Engineer: The target is a SpoIIAA-like protein from Flavobacteriaceae: MKSTPLATLDIDFATVKIYEHYVISQIKEGIVFEKKHLAKFHEIFETYYTGKPFVSIADRKNDYTIKPNMYMEQKFPSLVGIGVICYSEASYNISLFEQKFFKGNFSAFYSLKECISWAESIITKDNSKQ

The starting nanobody, numbered sequentially along its chain, is: QWQLVESGGGLVQAGGSLRLSCTASGFTDPIELMGWYRQTAGNEREWVAFISDEDDTAYADSVKGRFTISRDNAKNTVYLQMNSLKPEDTAVYYCATFTTGRRITQSWGQGTPVTVSS

Predicted complex (target, then binder):
């Protein structure tokens, strides 16, 4: 398993670690996730993942707010899944609610290792289709 | 100190209806989600239905089309209308809230029993 990111970005609301087929984001405590934050993530995805299937992983070490309609707007051509790493039962249960609003592969986990394994399995299935 | 007061449980025949309610008070942080879990003997609590402060709803597959969740934000009250009840719906129903502040916090009611007889 690859543990060294290709790039690490520290932006005003998040730390973002770029890997070949998945990106790990850690949003800062207390952020209310809005269209401007999604637009910034899409700029990053365009730079590193245009034409390249990837999974977006939200590492929820810090608590932040995202409204369900943001997941309906979470569309990017090469984005094939969203994984969420949770550190409390409350965060995990919210993730199950959020799953209902994302059309596509979405799963929540209590560990980084499980989430990455899942992301790699999603990428392997997508490559089989290409 | 916060409180969750549940009501509306009881005994009902299969095919019948019940309406559960839960009123939240004393919460210092905004309540983003309100909803219901249920638990049968010997099993973990299972998710039933949730509603956001903007009336976005989600239901477990097992209750879709039979249960309807609604919310009165002015009273911080959530309702679960349960129609076409089956014996499999027999459980203790727990009100749950998710508040957003410095930390996301989930809070539970004491539970209201529902028994569906065949």
């Amino acid at each position: 398993m690859k543990s060294t990111p290709l790039a690490t970005l520290d932006i005003d609301f998040a730390t973002v670690k770029i890997y070949e087929h998945y990106v790990i984001s850690q949003i800062k405590e207390g952020i209310v996730f809005e269209k401007k934050h999604l637009a910034k993530f899409h700029e990053i995805f365009e730079t590193y993942y245009t034409g390249k299937p990837f999974v977006s992983i939200a590492d929820r070490k810090n608590d932040y707010t995202i409204k369900p309609n943001m997941y309906m707007e979470q569309k990017f051509p090469s984005l094939v899944g969203i994984g969420v790493i949770c550190y409390s039962e409350a965060s995990y249960n919210i993730s199950l609610f959020e799953q209902k609003f994302f059309k596509g592969n979405f799963s929540a986990f209590y560990s980084l290792k499980e989430c990455i394994s899942w992301a790699e399995s999603i990428i392997t299935k997508d490559n089989s289709k290409q | 100190q916060w409180q969750l007061v549940e009501s509306g449980g009881g005994l009902v025949q299969a095919g019948g209806s019940l309406r559960l309610s839960c009123t939240a008070s004393g919460f210092t942080d905004p309540i983003e989600l309100m909803g219901w879990y249920r638990q049968t003997a010997g099993n973990e609590r299972e998710w039933v239905a949730f509603i956001s402060d903007e009336d976005d709803t989600a239901y477990a597959d097992s209750v879709k089309g039979r249960f309807t969740i609604s919310r009165d934000n002015a009273k911080n009250t959530v309702y679960l209308q349960m129609n076409s009840l089956k014996p499999e719906d027999t459980a203790v129903y727990y009100c749950a809230t998710f508040t957003t502040g410095r930390r996301i916090t989930q809070s539970w009611g004491q539970g209201t029993p529902v028994t569906v007889s065949s």

Analyst: All structures and binding outcomes here are computed, not measured.

Engineer: The first trial is E32Y, in the binder's CDR1. What does it do?

Analyst: E32 has no contacts to describe, because the starting design cannot be placed reliably on the target. The variant ranks far better and becomes the template, the design that further changes are made on. Y32 lies against target K67 and hydrogen-bonds to the backbone of I66. Its ring probably offers the lysine's long side chain a broader surface than glutamate can.

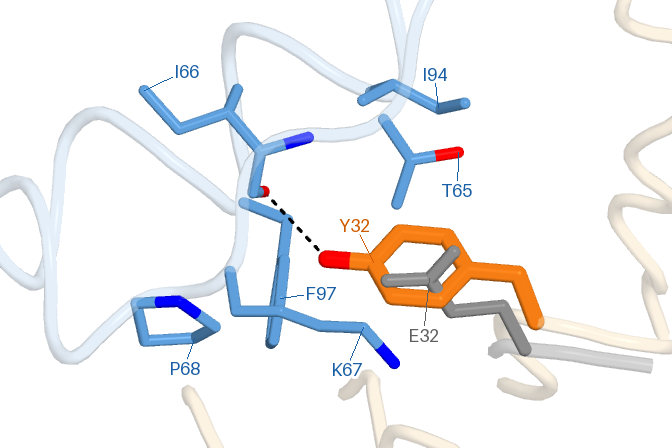
E32Y near target I66 and K67, with the old side chain gray, the new one orange and target residues blue. Only one of the repeated predictions is pictured each time, with dashes for its possible hydrogen bonds; the discussion ignores those that don't recur across predictions.

Engineer: Next door, binder L33 rests on target F97. How does L33F fare?

Analyst: It ranks far worse, so leucine stays. F33 meets target P68 and I94 instead of F97, and binder Y37 loses its hydrogen bond to target N93. The ring may be too bulky, shifting the surrounding interface.

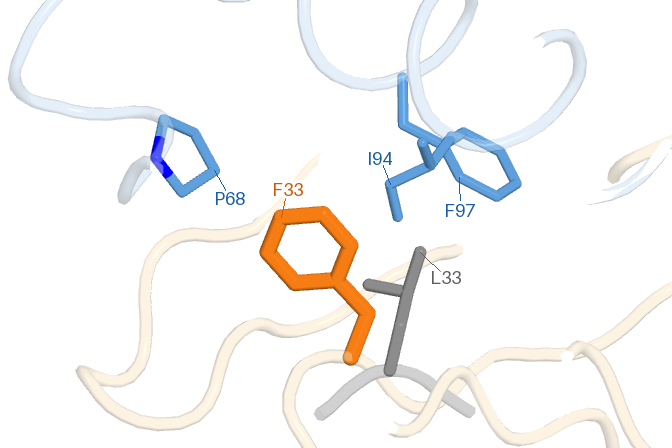
L33F with target P68, I94 and F97.

Engineer: What about F50V in CDR2 together with Q106V in CDR3?

Analyst: Binder F50 contacts target F97, while binder Q106 touches target A90 and hydrogen-bonds to N93. The pair is predicted to bind far more weakly and is dropped. No reliable pose emerges. Lost packing or lost hydrogen bonding could be responsible, but the trial cannot separate the changes.

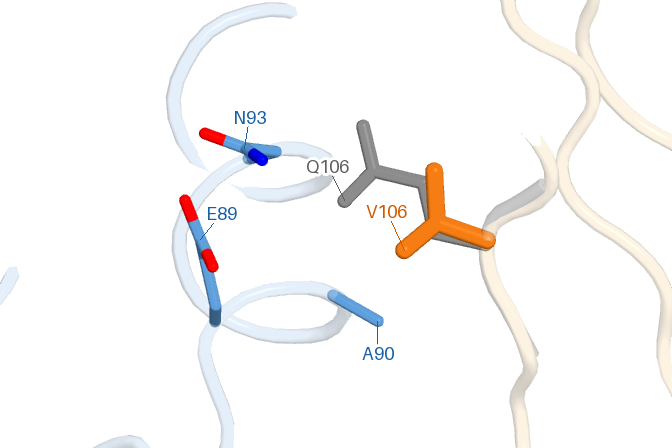
Q106V, laid onto the template's pose, beside target E89, A90 and N93.

Engineer: Binder Y59, in CDR2, only grazes target K100. Does Y59L matter?

Analyst: It ranks about the same, and the template keeps tyrosine. Leucine makes the same faint contact, suggesting that this side chain contributes little to the interface.

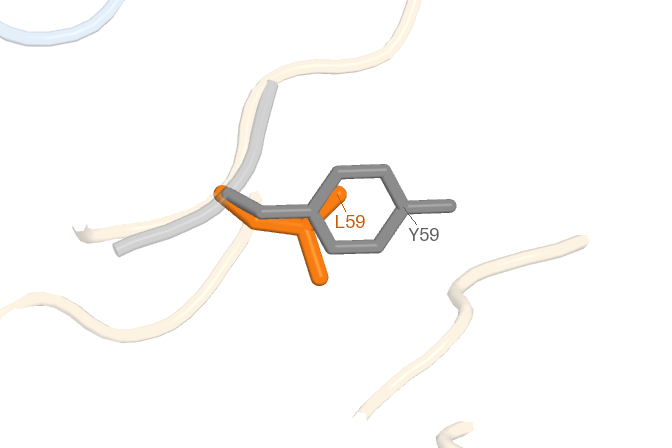
Y59L, with no target residue close enough to be drawn.

Engineer: Back at binder L33, which sits against target F97, what happens with L33P?

Analyst: The variant underperforms badly in silico and is set aside. It has no dependable pose to inspect. Proline restricts the backbone and lacks leucine's reach, so it may both distort CDR1 and remove packing.

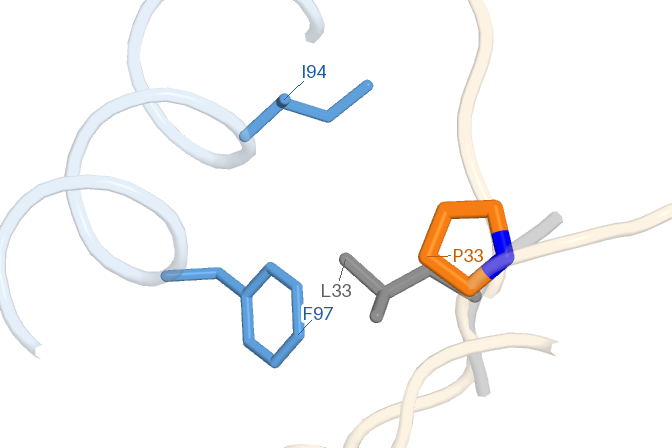
L33P, laid onto the template's pose, near target I94 and F97.

Engineer: In CDR2, binder D56 lies against target P68 and F101. And D56Y?

Analyst: That is predicted to bind more tightly, and it becomes the template. Tyrosine touches the same residues. Both are nonpolar, so they probably suit an uncharged ring better than a carboxylate, which is costly to pull out of water.

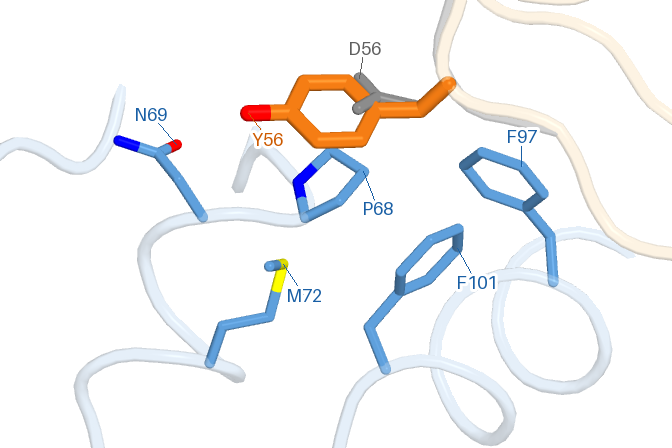
D56Y with target P68, F101 and their neighbors.

Engineer: The next trial combines Y56L with R103N in CDR3. How does it compare?

Analyst: Binder Y56 covers target P68 and F101, and binder R103 just brushes target E29 and D63. The combination outperforms the template in silico by a wide margin, and both changes carry forward. L56 keeps the same nonpolar partners, and the backbone of N103 hydrogen-bonds to target E29. Binder T100 gains a hydrogen bond to target T65 and binder W47 reaches target L96, although binder Y32 loses its bond to target I66. Leucine may fit more neatly, or asparagine may help CDR3 settle; neither can take the credit alone.

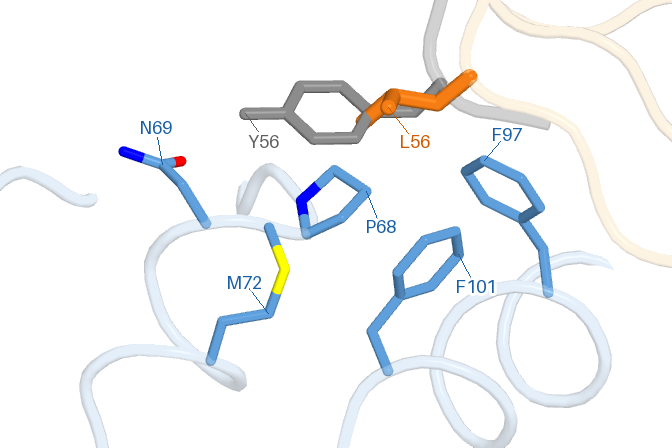
Y56L among target P68, F97 and F101.

Engineer: Binder T105, also in CDR3, makes only marginal contact with target A90. What comes of T105I?

Analyst: It is predicted to bind far worse, so threonine remains. I105 has no consistent target contact. Elsewhere, the salt bridge from binder D61 to target K100 disappears, as does packing by binder W47 and F98 on target L96 and A90, respectively. The local contacts don't explain so large a drop; altered loop shape is one possibility.

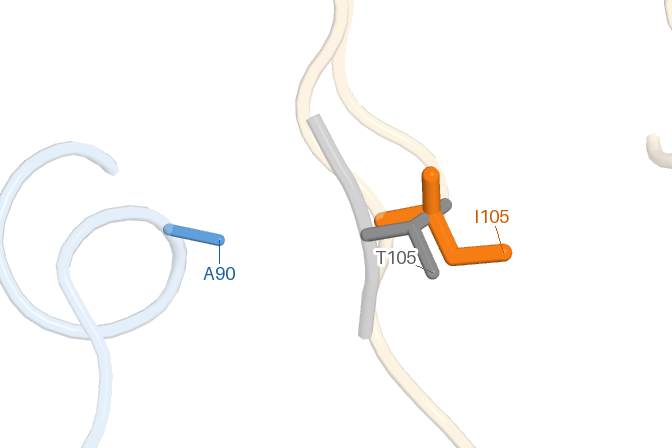
T105I beside target A90.

Engineer: How about F50D with I104R?

Analyst: Binder F50 leans on target F97. Binder I104, in CDR3, contacts target D63, A90 and I94, and its backbone hydrogen-bonds to D63. The ranking is essentially unchanged, and neither change is kept. D50 still touches target F97, while R104 retains the backbone bond and forms salt bridges with target E29 and D63. Binder Y37 loses its bond to target N93. The new charge pairs might offset a cost of placing aspartate against an aromatic ring, but both changes could also be near neutral.

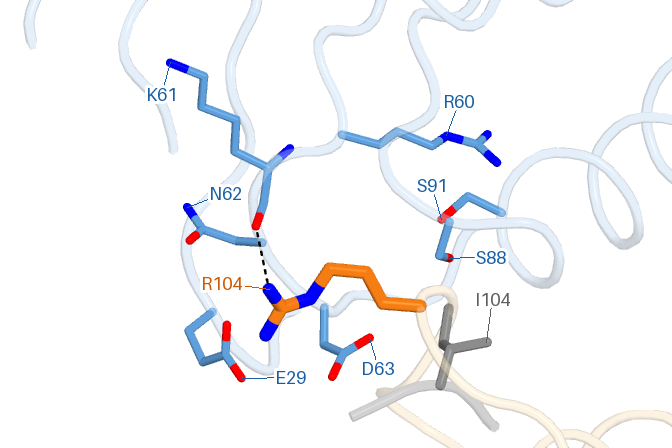
I104R with target E29, K61, N62, D63 and S88.

Engineer: Binder T105 still just skims target A90. What does T105Q do?

Analyst: It ranks roughly level with the template, which stays as it is. Glutamine touches target A90 just as lightly. Since threonine and glutamine both do better than isoleucine, polarity may matter more here than size.

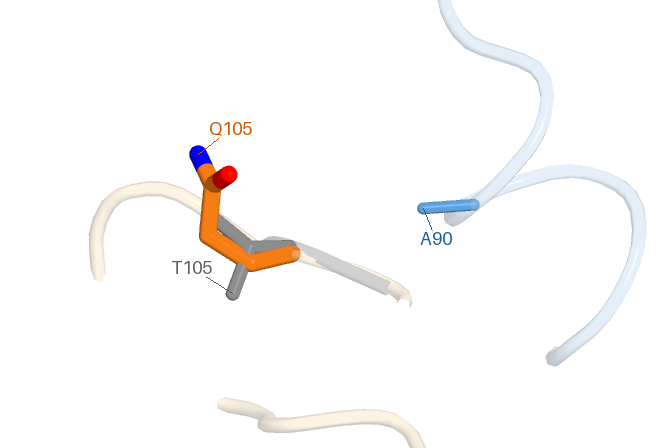
T105Q beside target A90.

Engineer: In this template, binder L33 contacts both target I94 and F97. What is the prediction for L33V?

Analyst: Much weaker binding is predicted, and leucine is retained. Valine touches the same residues, but binder W47 loses target L96, and binder D61 loses its salt bridge to target K100. Perhaps the binder must shift for the shorter side chain to reach. Taken with phenylalanine and proline, this suggests that the site needs leucine's particular shape.

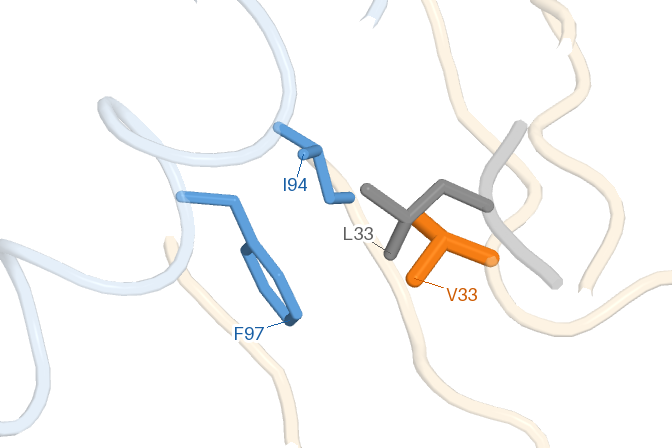
L33V against target I94 and F97.

Engineer: And T100Y with Q106F, both in CDR3?

Analyst: Binder T100 hydrogen-bonds to target T65, and binder Q106 to target E89 and N93. This variant ranks far worse and is not carried on. Y100 still touches target T65 and F106 still touches target A90, but those hydrogen bonds are gone. Trading fitted polar groups for bulky rings is a plausible cause, though the share of each change is unknown.

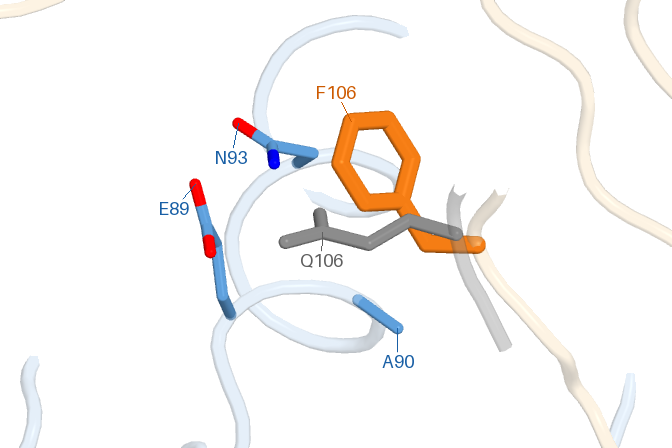
Q106F with target E89, A90 and N93.

Engineer: Binder F98, in CDR3, lies on a target helix at A90, N93 and I94. How does F98W rank?

Analyst: About the same, so the template keeps phenylalanine. Tryptophan covers the same residues, and binder F50 picks up a contact with target L96. There seems to be room for a larger ring, but little to gain from it.

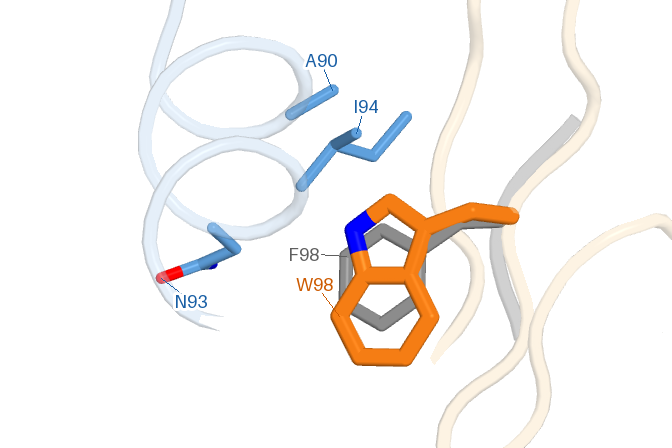
F98W against target A90, N93 and I94.

Engineer: Binder N103 bonds to target E29 through its backbone. What follows from N103T?

Analyst: It underperforms heavily in silico, and asparagine stays. T103 loses that bond and only brushes target E29 and D63, while the salt bridge between binder D61 and target K100 also goes. Asparagine adopts backbone shapes that are difficult for the branched threonine, which may explain how a side chain influences a backbone bond.

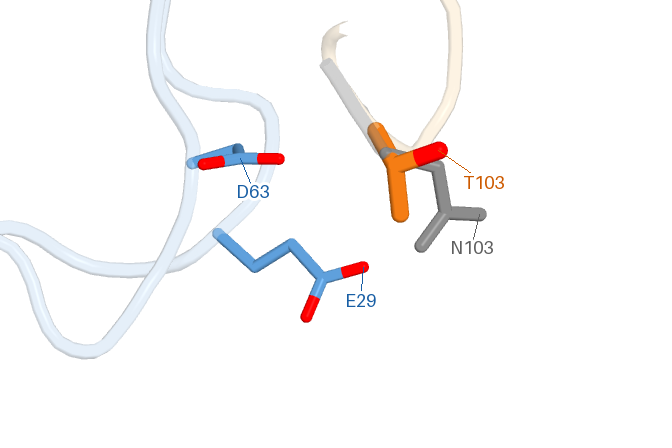
N103T near target E29 and D63.

Engineer: Binder Y32 lies along target K67. How does Y32R turn out?

Analyst: It is predicted to bind far more weakly, so tyrosine is kept. R32 makes only a glancing contact with target T65, and binder D53 and D61 lose their salt bridges to target K67 and K100, respectively. Repulsion from the nearby lysine may contribute, but glutamate also does poorly here, so the missing ring is the likelier common cause.

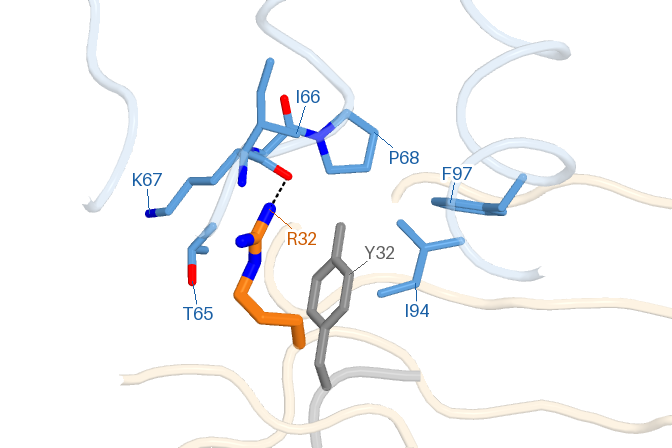
Y32R with target T65, I66 and K67.

Engineer: Which design ranks best overall?

Analyst: The template from the seventh trial, which differs from the start by E32Y, D56L and R103N. It ranks far better than the start and has a confidently predicted interface: QWQLVESGGGLVQAGGSLRLSCTASGFTDPIYLMGWYRQTAGNEREWVAFISDEDLTAYADSVKGRFTISRDNAKNTVYLQMNSLKPEDTAVYYCATFTTGRNITQSWGQGTPVTVSS

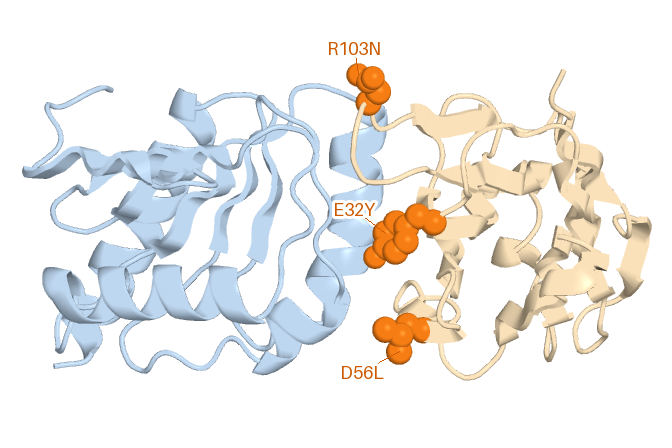
The final complex, with the target pale blue, the binder pale orange and the side chains changed by E32Y, D56L and R103N as orange spheres.

Engineer: What does this target want from a binder?

Analyst: The predictions favor well-fitted nonpolar side chains over target P68, I94, F97 and F101. On the binder, that means leucine at 33, leucine or tyrosine rather than aspartate at 56, and phenylalanine or tryptophan at 98. Binder F50 and I104 add packing, though replacing them together with aspartate and arginine is tolerated.

Around that patch, they favor binder Y32 against target K67, which also pairs with binder D53 and E54. The framework takes part too, with Y37 on target N93, and W47 and D61 on target K100. In CDR3, the favored arrangement has asparagine at 103, a polar residue at 105, hydrogen bonds from T100 and Q106, and backbone bonds to the target's loops at E29 and D63 to T65.

They disfavor glutamate or arginine at binder position 32, phenylalanine, valine or proline at 33, threonine at 103 and isoleucine at 105. Nonpolar replacements for binder Q106 also look risky, although that evidence comes only from paired changes.